# Fitting a helical minibinder to a charged DUF1090 surface

A protein surface rich in charged side chains poses an awkward chemical problem. Its ionic groups are already well solvated, so a binder must repay the cost of displacing water, and a side chain that reaches an opposite charge may also come close to a like one. The target here, a DUF1090 domain-containing protein from Enterobacteriaceae, presents such a surface, with glutamates, lysines and arginines side by side on its helices.

Target sequence: MKYRIFLALGLLSLSAGAFASTPCQEKEQDIQREIHYAEKHHNQSRIDGLNKALREVKSSCSDSKLRADHQKKIAEQKEEVAERRHDLDEAKNKGDADKISKREHKLAEAQEQLKALESRDY

Starting minibinder, 63 residues: QSFFSDQAFDDFDDDDFELLQFAMDDMADDMAEIAEDGASDERLKRARKRFRRRLRRAADRFL

In silico complex, binder last:
């Protein structure tokens, strides 16, 4: 009974840990792992710098701001895709083969960046 | 000389180089089109906006 509950909490923690960890909590956990590594290597200068970074995250990090900033990046990338599509259409109307090829490449790059951004939550 | 320090620099620099390389290549392409087509306010504005956006994204990795 007690071990089955721990295993269930452990499985939920693995799945829910990835979903339950907020963006700011992940930044704090990353910094704390780096502090632990720096302590093992007796690197006091790095420990001091990482402790400063940890205090800054605790005082100023906002989950809603990180998520909002991510949505802004997505919106800006959608704007770039639209701009690159407009530029491609312009080249097609003029029949400029060299510009068509270049602008197709730039559009594809912008679309890949949008896909990468949309694959993340923040 | 530290063997691990060299590996750490290589890993750290690869991601930073990729972002910076992309920003520089994208700006170079924009400047080439501006030179070819002549400077229009619209193209210059878009080039500046894209460059600032990419620099901001690169700076976010240091913060």
């Amino acid at each position: 009974m007690k071990y089955r509950i721990f295993l269930a909490l452990g499985l939920l923690s693995l799945s829910a840990g990835a979903f339950a960890s907020t963006p700011c909590q992940e930044k704090e956990q990353d910094i704390q792992r780096e502090i632990h590594y720096a302590e093992k290597h007796h690197n006091q200068s790095r420990i001091d710098g990482l402790n400063k970074a940890l205090r800054e995250v605790k005082s100023s990090c906002s989950d809603s701001k990180l998520r909002a900033d991510h949505q802004k990046k997505i919106a800006e990338q959608k704007e770039e895709v639209a701009e690159r599509r407009h530029d491609l259409d312009e080249a097609k109307n003029k029949g400029d083969a060299d510009k068509i090829s270049k602008r197709e490449h730039k559009l594809a790059e912008a679309q890949e960046q949008l896909k990468a951004l949309e694959s993340r939550d923040y | 000389q530290s063997f691990f320090s060299d590996q750490a620099f290589d890993d750290f620099d690869d991601d930073d180089f990729e972002l910076l390389q992309f920003a520089m290549d994208d700006m170079a392409d924009d400047m080439a089109e501006i030179a070819e087509d002549g400077a229009s306010d619209e193209r210059l504005k878009r080039a500046r906006k894209r460059f600032r956006r990419r620099l901001r994204r690169a700076a976010d990795r240091f913060l």

All structures and outcomes described here come from computation, and none has been measured in an experiment.

In the starting model, the binder's acidic first helix faces the target's Arg84, Lys99, Arg103 and Lys106. Its arginine-rich second helix follows an acidic strip running from Glu76 to Glu90 of the target. Each variant is made from, and compared with, the best design so far, called the reference. The starting design is the first reference.

## The charged faces of the helices

Variant 1 combines Arg50Gln and Arg54Leu, and is predicted to bind worse. In the reference, binder Arg50 forms a salt bridge with target Glu83 and rests against Glu80 and Arg84, while binder Arg54 pairs with target Glu80 and hydrogen-bonds to Gln113. The variant cannot be placed reliably, so its contacts are unknown, but removing positive charge beside these glutamates is a plausible cause.

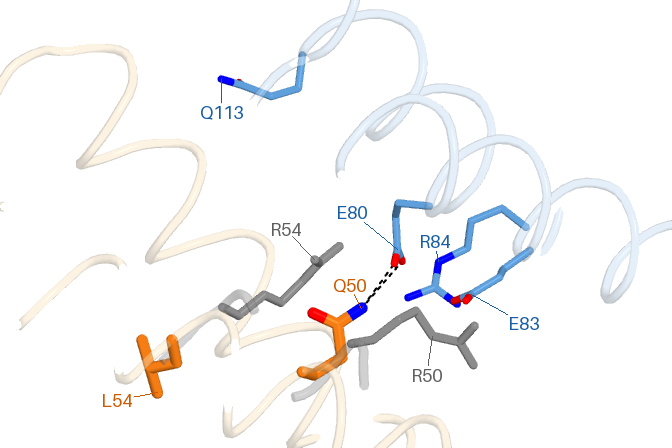
Arg50Gln and Arg54Leu, with old side chains in gray, new ones in orange, and target Glu80, Glu83, Arg84 and Gln113 in blue. Only one of the repeated predictions is pictured each time, with dashes for its possible hydrogen bonds; the description keeps to bonds found in a majority of the models.

With Phe12Met, variant 2 is about as likely to bind as the reference, by the model. Neither side chain makes a lasting contact from this position in the binder's N-terminal loop. The binder shifts and its Asp26 no longer lies near target Glu80, but no net benefit follows and the edit is not kept.

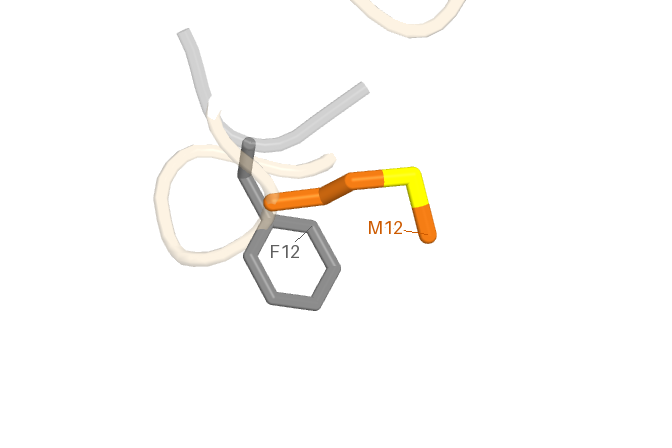
Phe12Met, with no target residue near enough to be drawn.

Variant 3 carries Asp30Asn and Arg43His, and the modelled interface deteriorates. Binder Asp30 ordinarily pairs with target Arg84, and binder Arg43 with target Glu90, though close to Arg103. An amide and a mostly neutral histidine are unlikely to sustain those salt bridges, which may be why no dependable binding arrangement emerges.

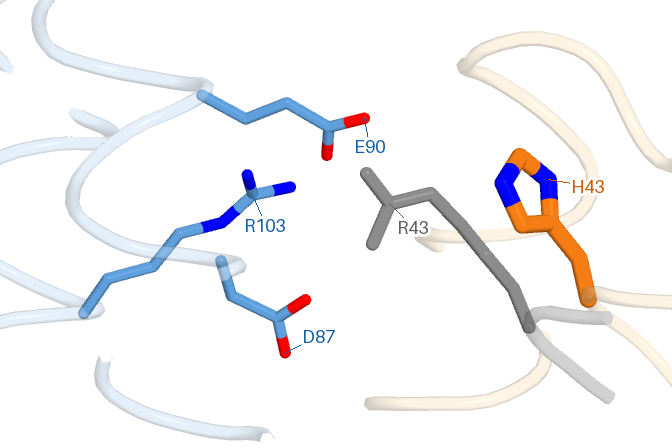
Arg43His beside target Asp87, Glu90 and Arg103.

Asp37Gln, Arg46Asn and Arg50His make variant 4 less likely to bind, by the model. The edits remove the charges that link binder Asp37 to target Lys99 and Arg103, binder Arg46 to target Asp87, and binder Arg50 to target Glu83. The binder's position becomes uncertain, and the loss cannot be assigned to any one edit.

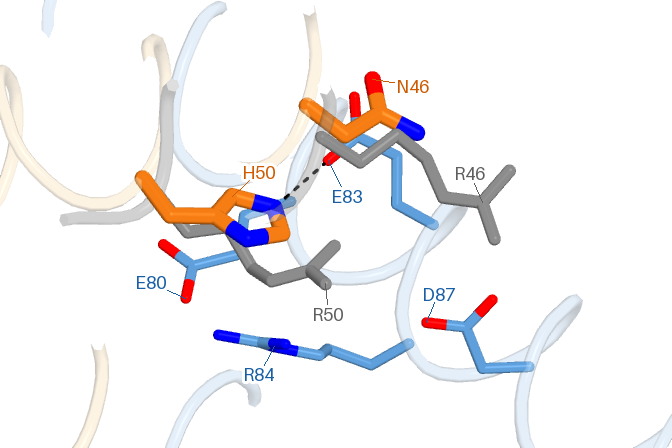
Arg50His and Arg46Asn with target Glu80, Glu83, Arg84 and Asp87.

## The N-terminal loop and the flanks of the site

Variant 5 introduces Asp11Ala and Arg53Asn, and is predicted to bind far better. Binder Asp11 has no stable partner, whereas Ala11 sits against target Gly49 and Leu50 and makes a backbone hydrogen bond to target Arg46. A methyl group plausibly suits the shallow surface beside a glycine, where a carboxylate would be costly to bury. Binder Asn53 retains the contact with target Glu76 but gives up the salt bridge to Glu80.

The whole binder also shifts, gaining backbone hydrogen bonds between its Arg57 and target Lys73 and between its Asp60 and target Lys27, although its Asp13 now approaches target Glu34. Docking of the loop is an attractive explanation, but neither edit is tested alone. Both are carried forward in the new reference.

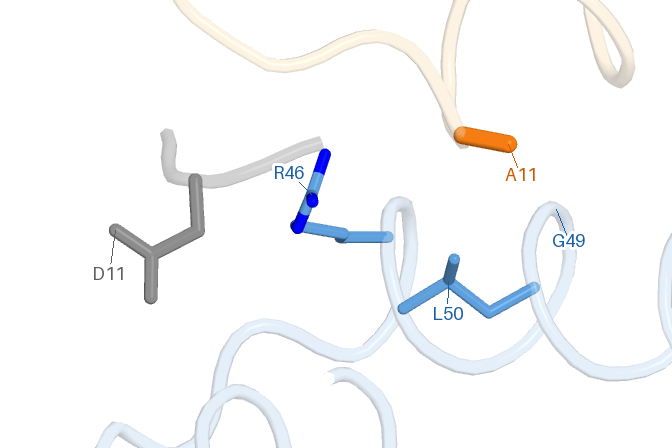
Asp11Ala with target Arg46, Gly49 and Leu50, the old binder superimposed on the new pose.

In variant 6, Asp37Pro, Arg46Met and Arg50Asn cause the modelled interface to deteriorate sharply. No convincing complex is found. The charges that binder Asp37 offers target Lys99 and Arg103, and that binder Arg50 offers Glu83, are gone, as is the binder arginine at 46 that leans on that glutamate. Proline, lacking a backbone NH, may also disturb the first helix.

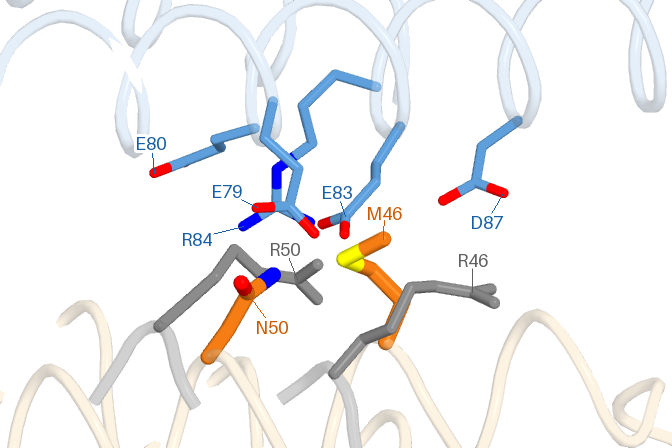
Arg50Asn and Arg46Met near target Glu79, Glu80, Glu83, Arg84 and Asp87, the variant superimposed on the earlier pose.

Variant 7, with Glu33Gln, Glu36Ala and Arg57Lys, is predicted to bind much worse. In the reference, binder Glu33 pairs with target Arg103, while Glu36 only grazes target Lys99 and Lys102. Binder Arg57 engages the target's Glu76, Gln77 and Lys73 backbone. Lysine keeps the charge but lacks arginine's spread of hydrogen-bond donors, and glutamine cannot form a salt bridge. Either could matter, but the variant's placement is too uncertain to tell.

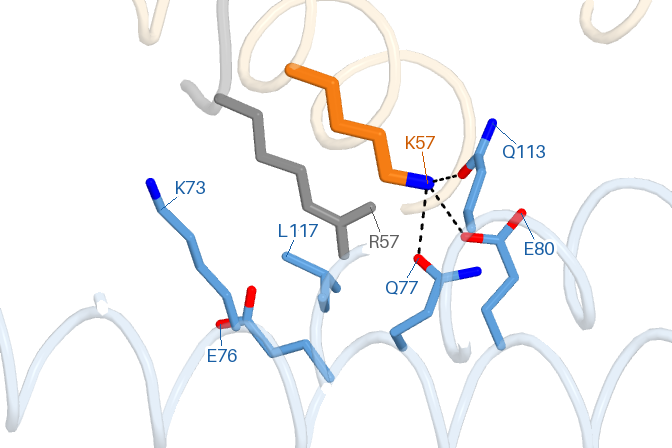
Arg57Lys among target residues including Lys73, Glu76, Gln77 and Glu80.

Asp13Lys and Asp60Ser leave variant 8 less likely to bind, by the model. Binder Lys13 turns a repulsion from target Glu34 into a salt bridge. Binder Ser60 keeps the backbone hydrogen bond to target Lys27, but reduces the salt bridge with target Lys73 to a hydrogen bond. A new ion pair on a mobile loop may be worth less than the one surrendered on the helix.

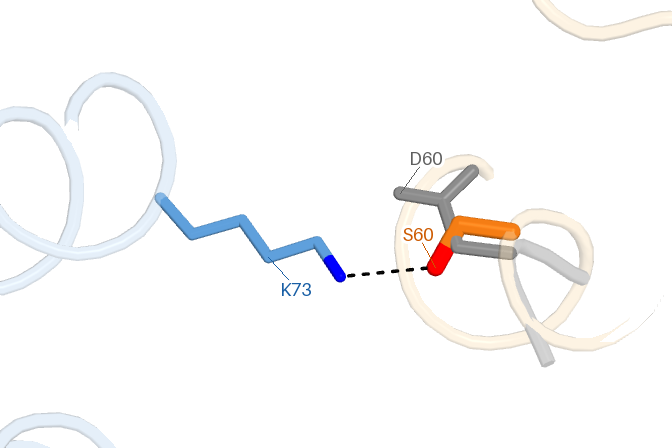
Asp60Ser next to target Lys73.

Variant 9 has the single edit Phe12Gln and is predicted to bind worse. Binder Phe12 makes a backbone hydrogen bond to target Arg46 in this reference, whereas Gln12 merely brushes target Tyr37. The neighbouring Ala11 also loses its hold on target Arg46, Gly49 and Leu50. A hydrophobic residue at 12 may help shape the docked loop; the harmless methionine of variant 2 is also hydrophobic, and belongs to a design whose loop is not docked.

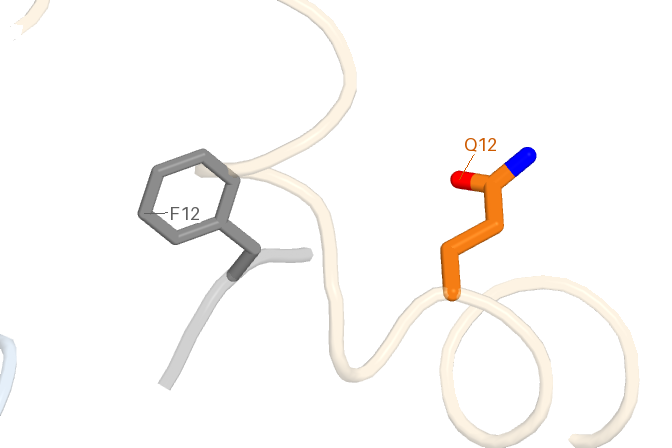
Phe12Gln, the old binder superimposed on the new pose, with no target residue close enough to show.

Variant 10 brings together Ala11Asp, Asp26Leu and Glu33Leu, and the modelled interface deteriorates greatly. With aspartate restored, binder position 11 leaves the target. Binder Leu26 scarcely reaches target Arg84 and Lys106, the aspartate's salt-bridge partners, and Leu33 lies against target Lys102 and Arg103 without balancing their charge. The binder shifts so that its Glu36 pairs with these last residues and some repulsions ease, but this apparently falls well short of compensating.

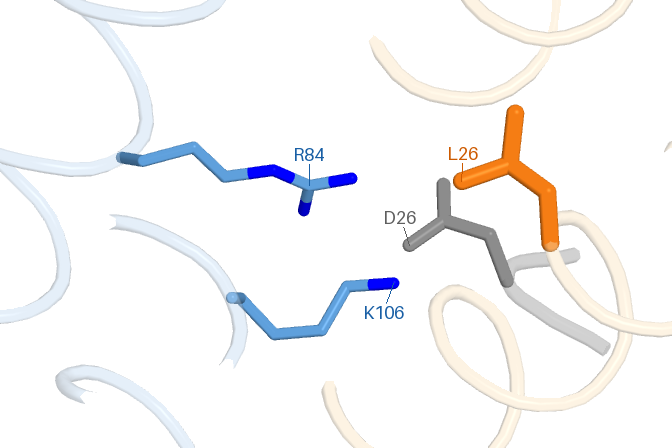
Asp26Leu with target Arg84 and Lys106.

Asp13Glu and Glu36Gln give variant 11, which is predicted to bind worse. The longer Glu13 of the binder reaches a salt bridge with target Arg46 but stays near target Glu34, and binder Gln36 has no persistent contact. Meanwhile binder Ala11 lifts off target Gly49 and Leu50, and binder Asp37 loses target Arg103. The added ion pair seems to come at the expense of existing contacts.

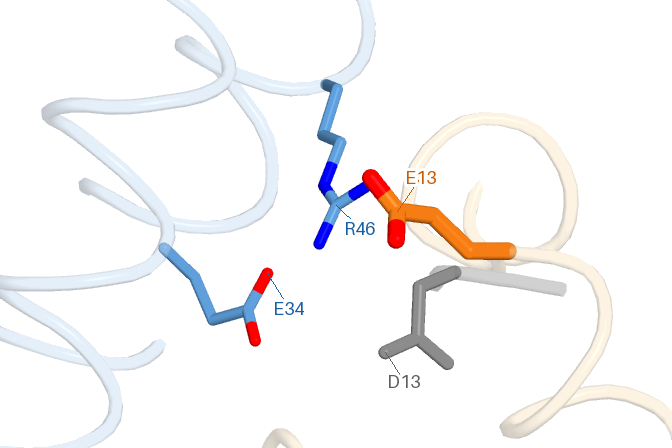
Asp13Glu with target Glu34 and Arg46.

## The target's basic cluster and acidic strip

Variant 12 makes only the edit Glu33Asp, and the modelled interface improves. Binder Glu33 pairs with target Arg103, while Asp33 pairs with Lys99 as well, and binder Glu36 gains its own salt bridge to target Lys99. Because the charge is unchanged, the benefit probably lies in geometry, with the shorter side chain holding its carboxylate within reach of both basic groups. This variant becomes the reference.

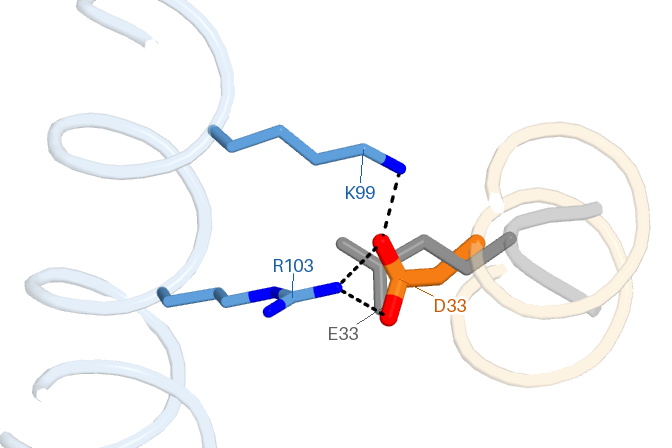
Glu33Asp with target Lys99 and Arg103.

Arg54Asn alone makes variant 13 far less likely to bind, by the model. Binder Arg54 pairs with target Glu80 and hydrogen-bonds to Gln113, and without it the model finds no trustworthy position for the binder. Its charge and reach appear to outweigh its nearness to target Arg84. That reading also fits variant 1, which includes leucine here.

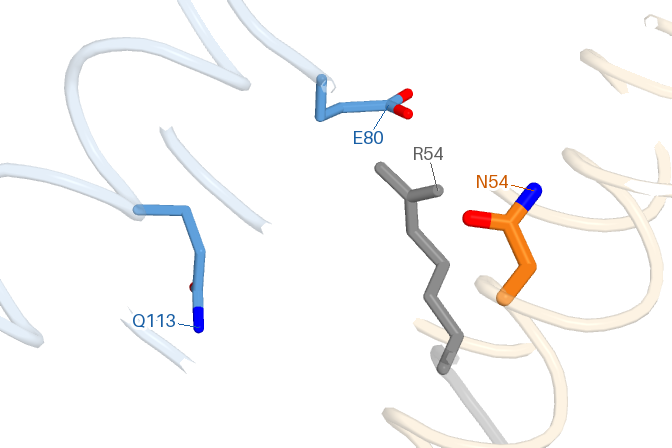
Arg54Asn beside target Glu80 and Gln113.

Variant 14 carries Asp33Trp and Asn53Tyr, and is predicted to bind far worse. Binder Trp33 rests on target Arg103 but forfeits the salt bridges to it and Lys99. Binder Tyr53 still touches target Glu76 and adds packing and a hydrogen bond with Gln77. Although new salt bridges form elsewhere, binder Phe22 leaves target Gln113 and binder Arg57 loses its bond to the target's Lys73 backbone. Extra aromatic surface seems a poor exchange for a well-placed carboxylate, though either edit may contribute.

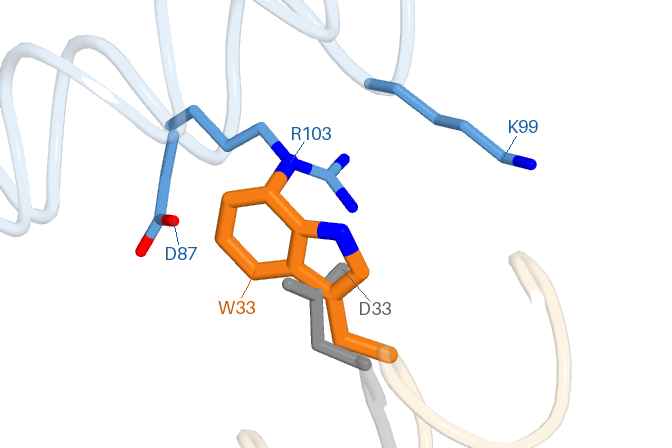
Asp33Trp with target Asp87, Lys99 and Arg103.

## The C-terminal end and the loop beside it

With Asp29Gln, Arg43Tyr and Leu63Glu in variant 15, the modelled interface deteriorates severely. The edits neutralize binder Asp29, the partner of target Lys106, and binder Arg43, here paired with target Asp87 and Glu90. They also put a carboxylate where binder Leu63 nestles against target Lys27, Val57 and Cys61. Each could be costly, and there is no reliable structure to distinguish among them.

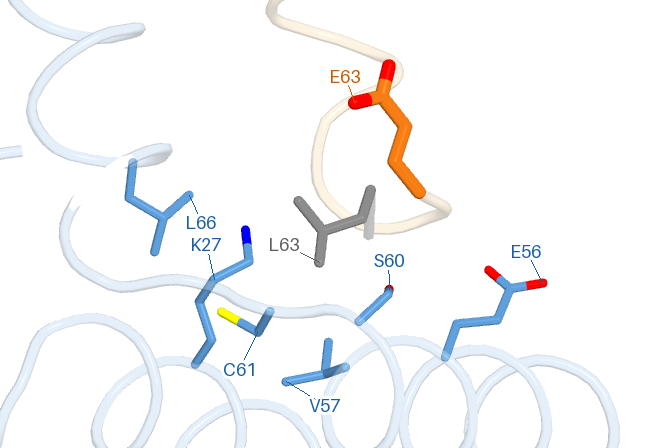
Leu63Glu near target residues including Lys27, Glu56, Val57 and Cys61, the variant superimposed on the earlier pose.

Variant 16 combines Ala11Tyr, Lys49Tyr and Arg50Lys, and is much less likely to bind, by the model. Its mode of binding is unresolved. Tyrosine may be too large for the place of binder Ala11 against target Gly49 and Leu50, and at binder position 49 it cannot preserve the salt bridge to target Glu79. Binder Lys50 remains positive but may not reproduce arginine's fit among target Glu80, Glu83 and Arg84.

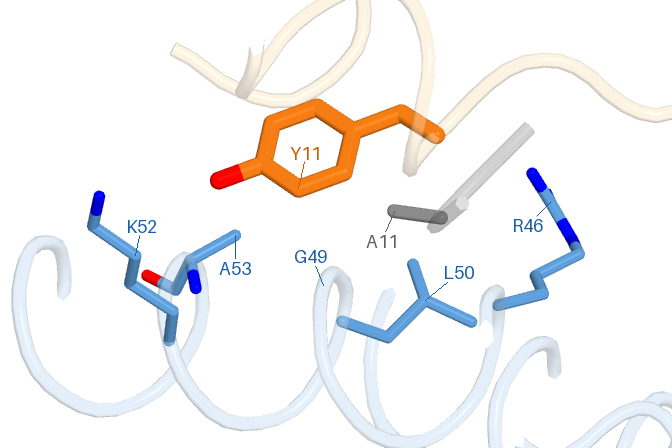
Ala11Tyr with target Arg46, Gly49, Leu50, Lys52 and Ala53.

Ala11Gln, Glu36Gln and Arg43Ser produce variant 17, predicted to bind far worse. Binder Gln11 lies against target Ser45 instead of occupying the alanine's site, and the loop's Gln7 and Asp10 lose target Lys52 and Ser45, respectively. Binder Gln36 gives up the salt bridge to target Lys99, and Ser43 those to target Asp87 and Glu90. A displaced loop and lost ion pairs probably both contribute.

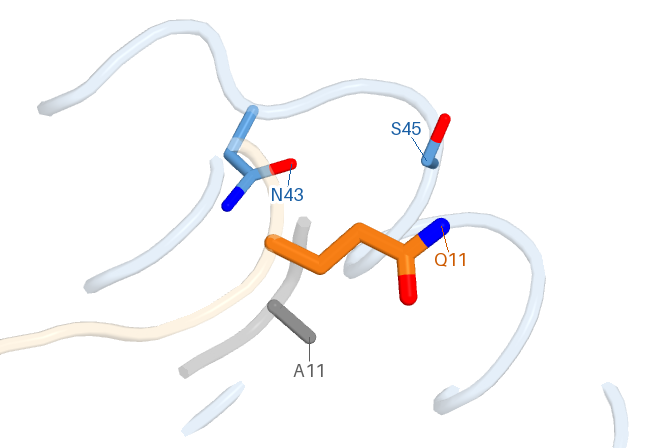
Ala11Gln with target Asn43 and Ser45, the old binder superimposed on the new pose.

Variant 18 changes the binder's C terminus through Arg61Lys, Phe62Tyr and Leu63Gln, and is predicted to bind better. Binder Arg61 pairs with target Glu34 but sits near target Arg46, whereas Lys61 only skims target Lys27 and Ile31. Binder Tyr62 stays on target Leu50 and Ala53 while leaving Ile31. Binder Gln63 trades the leucine's packing for a backbone hydrogen bond to target Lys27, a kind of contact that position 61 loses.

Binder Asp13 also gains a salt bridge to target Arg46, perhaps because the nearby binder arginine is gone. Yet some other loop contacts lapse and binder Asp37 approaches target Glu90, so the contacts explain the gain only in part. The edits pass together into the reference.

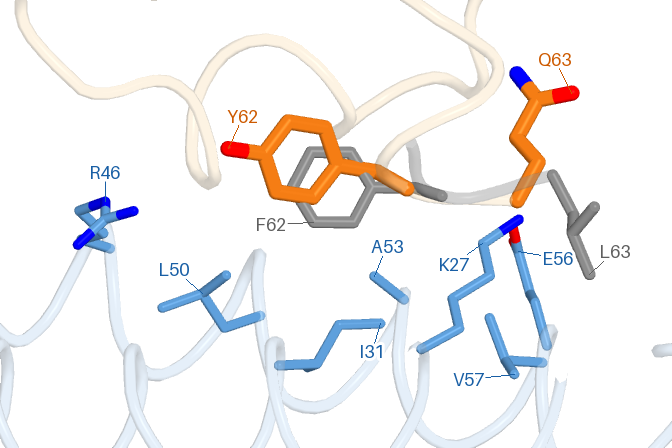
Phe62Tyr and Leu63Gln among target residues including Lys27, Ile31, Leu50, Ala53 and Val57.

In variant 19, Asp14Pro makes the modelled interface deteriorate sharply. Neither residue holds a contact with the target, but the preceding loop loses the links from binder Gln7, Asp10 and Ala11 to target Lys52, Ser45 and Arg46, respectively. Proline at the start of the first helix probably redirects the backbone that presents the loop. The edit is not kept.

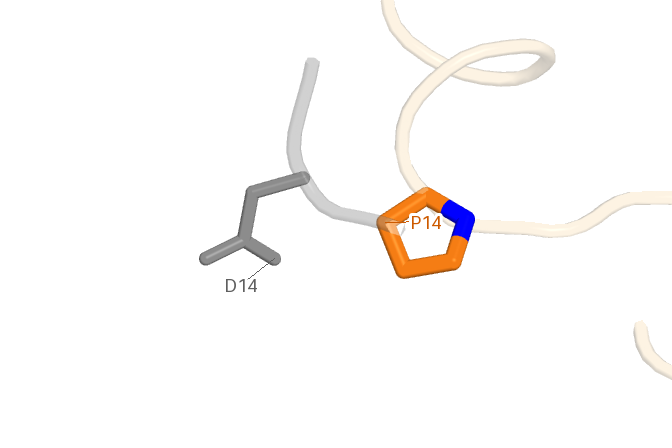
Asp14Pro, with no target residue within drawing distance.

## The interface as a whole

The best design is variant 18, which is predicted to bind far better than the starting design and has a confidently modelled interface. It carries Asp11Ala, Glu33Asp, Arg53Asn, Arg61Lys, Phe62Tyr and Leu63Gln.

Final sequence: QSFFSDQAFDAFDDDDFELLQFAMDDMADDMADIAEDGASDERLKRARKRFRNRLRRAADKYQ

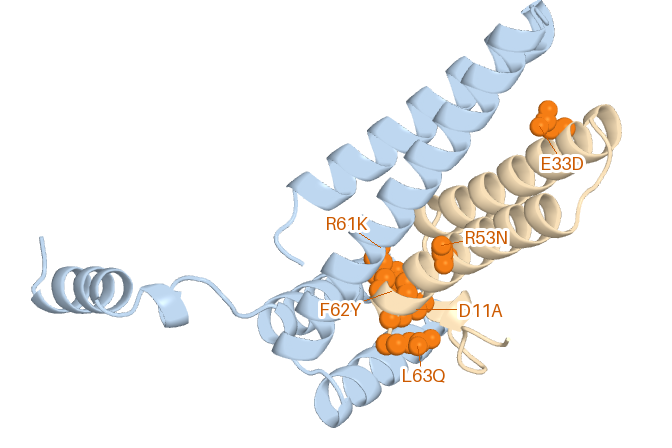
The final complex, with the target in pale blue, the binder in pale orange and side chains that differ from the start as orange spheres.

The predictions favor a binder that answers each charged region of this target with the opposite charge. On the first helix, carboxylates at 26, 29, 30, 33, 36 and 37 meet target Arg84, Lys99, Arg103 and Lys106, with aspartate preferred to glutamate at 33. On the second, Arg43, Lys49, Arg50, Arg54 and Arg56 pair with the target's glutamates, while Arg57 and Asp60 engage target Gln77 and Lys73. The evidence is most direct for Asp33 and Arg54, each tested by a single edit; the others are supported by combined edits or by contacts alone.

Around target Gly49, Leu50 and Ala53, the predictions favor close nonpolar contact, supplied by a small alanine at binder position 11 and an aromatic ring at 62, with phenylalanine at 12 apparently supporting the loop. Neutral amides are accommodated at 53 and 63. The predictions weigh against neutralizing the paired charges at the heart of the interface, placing a large or charged residue at 11, and introducing proline at 14. They also discourage adding a salt bridge at the edge of the site when the price is a contact that already holds the binder in place.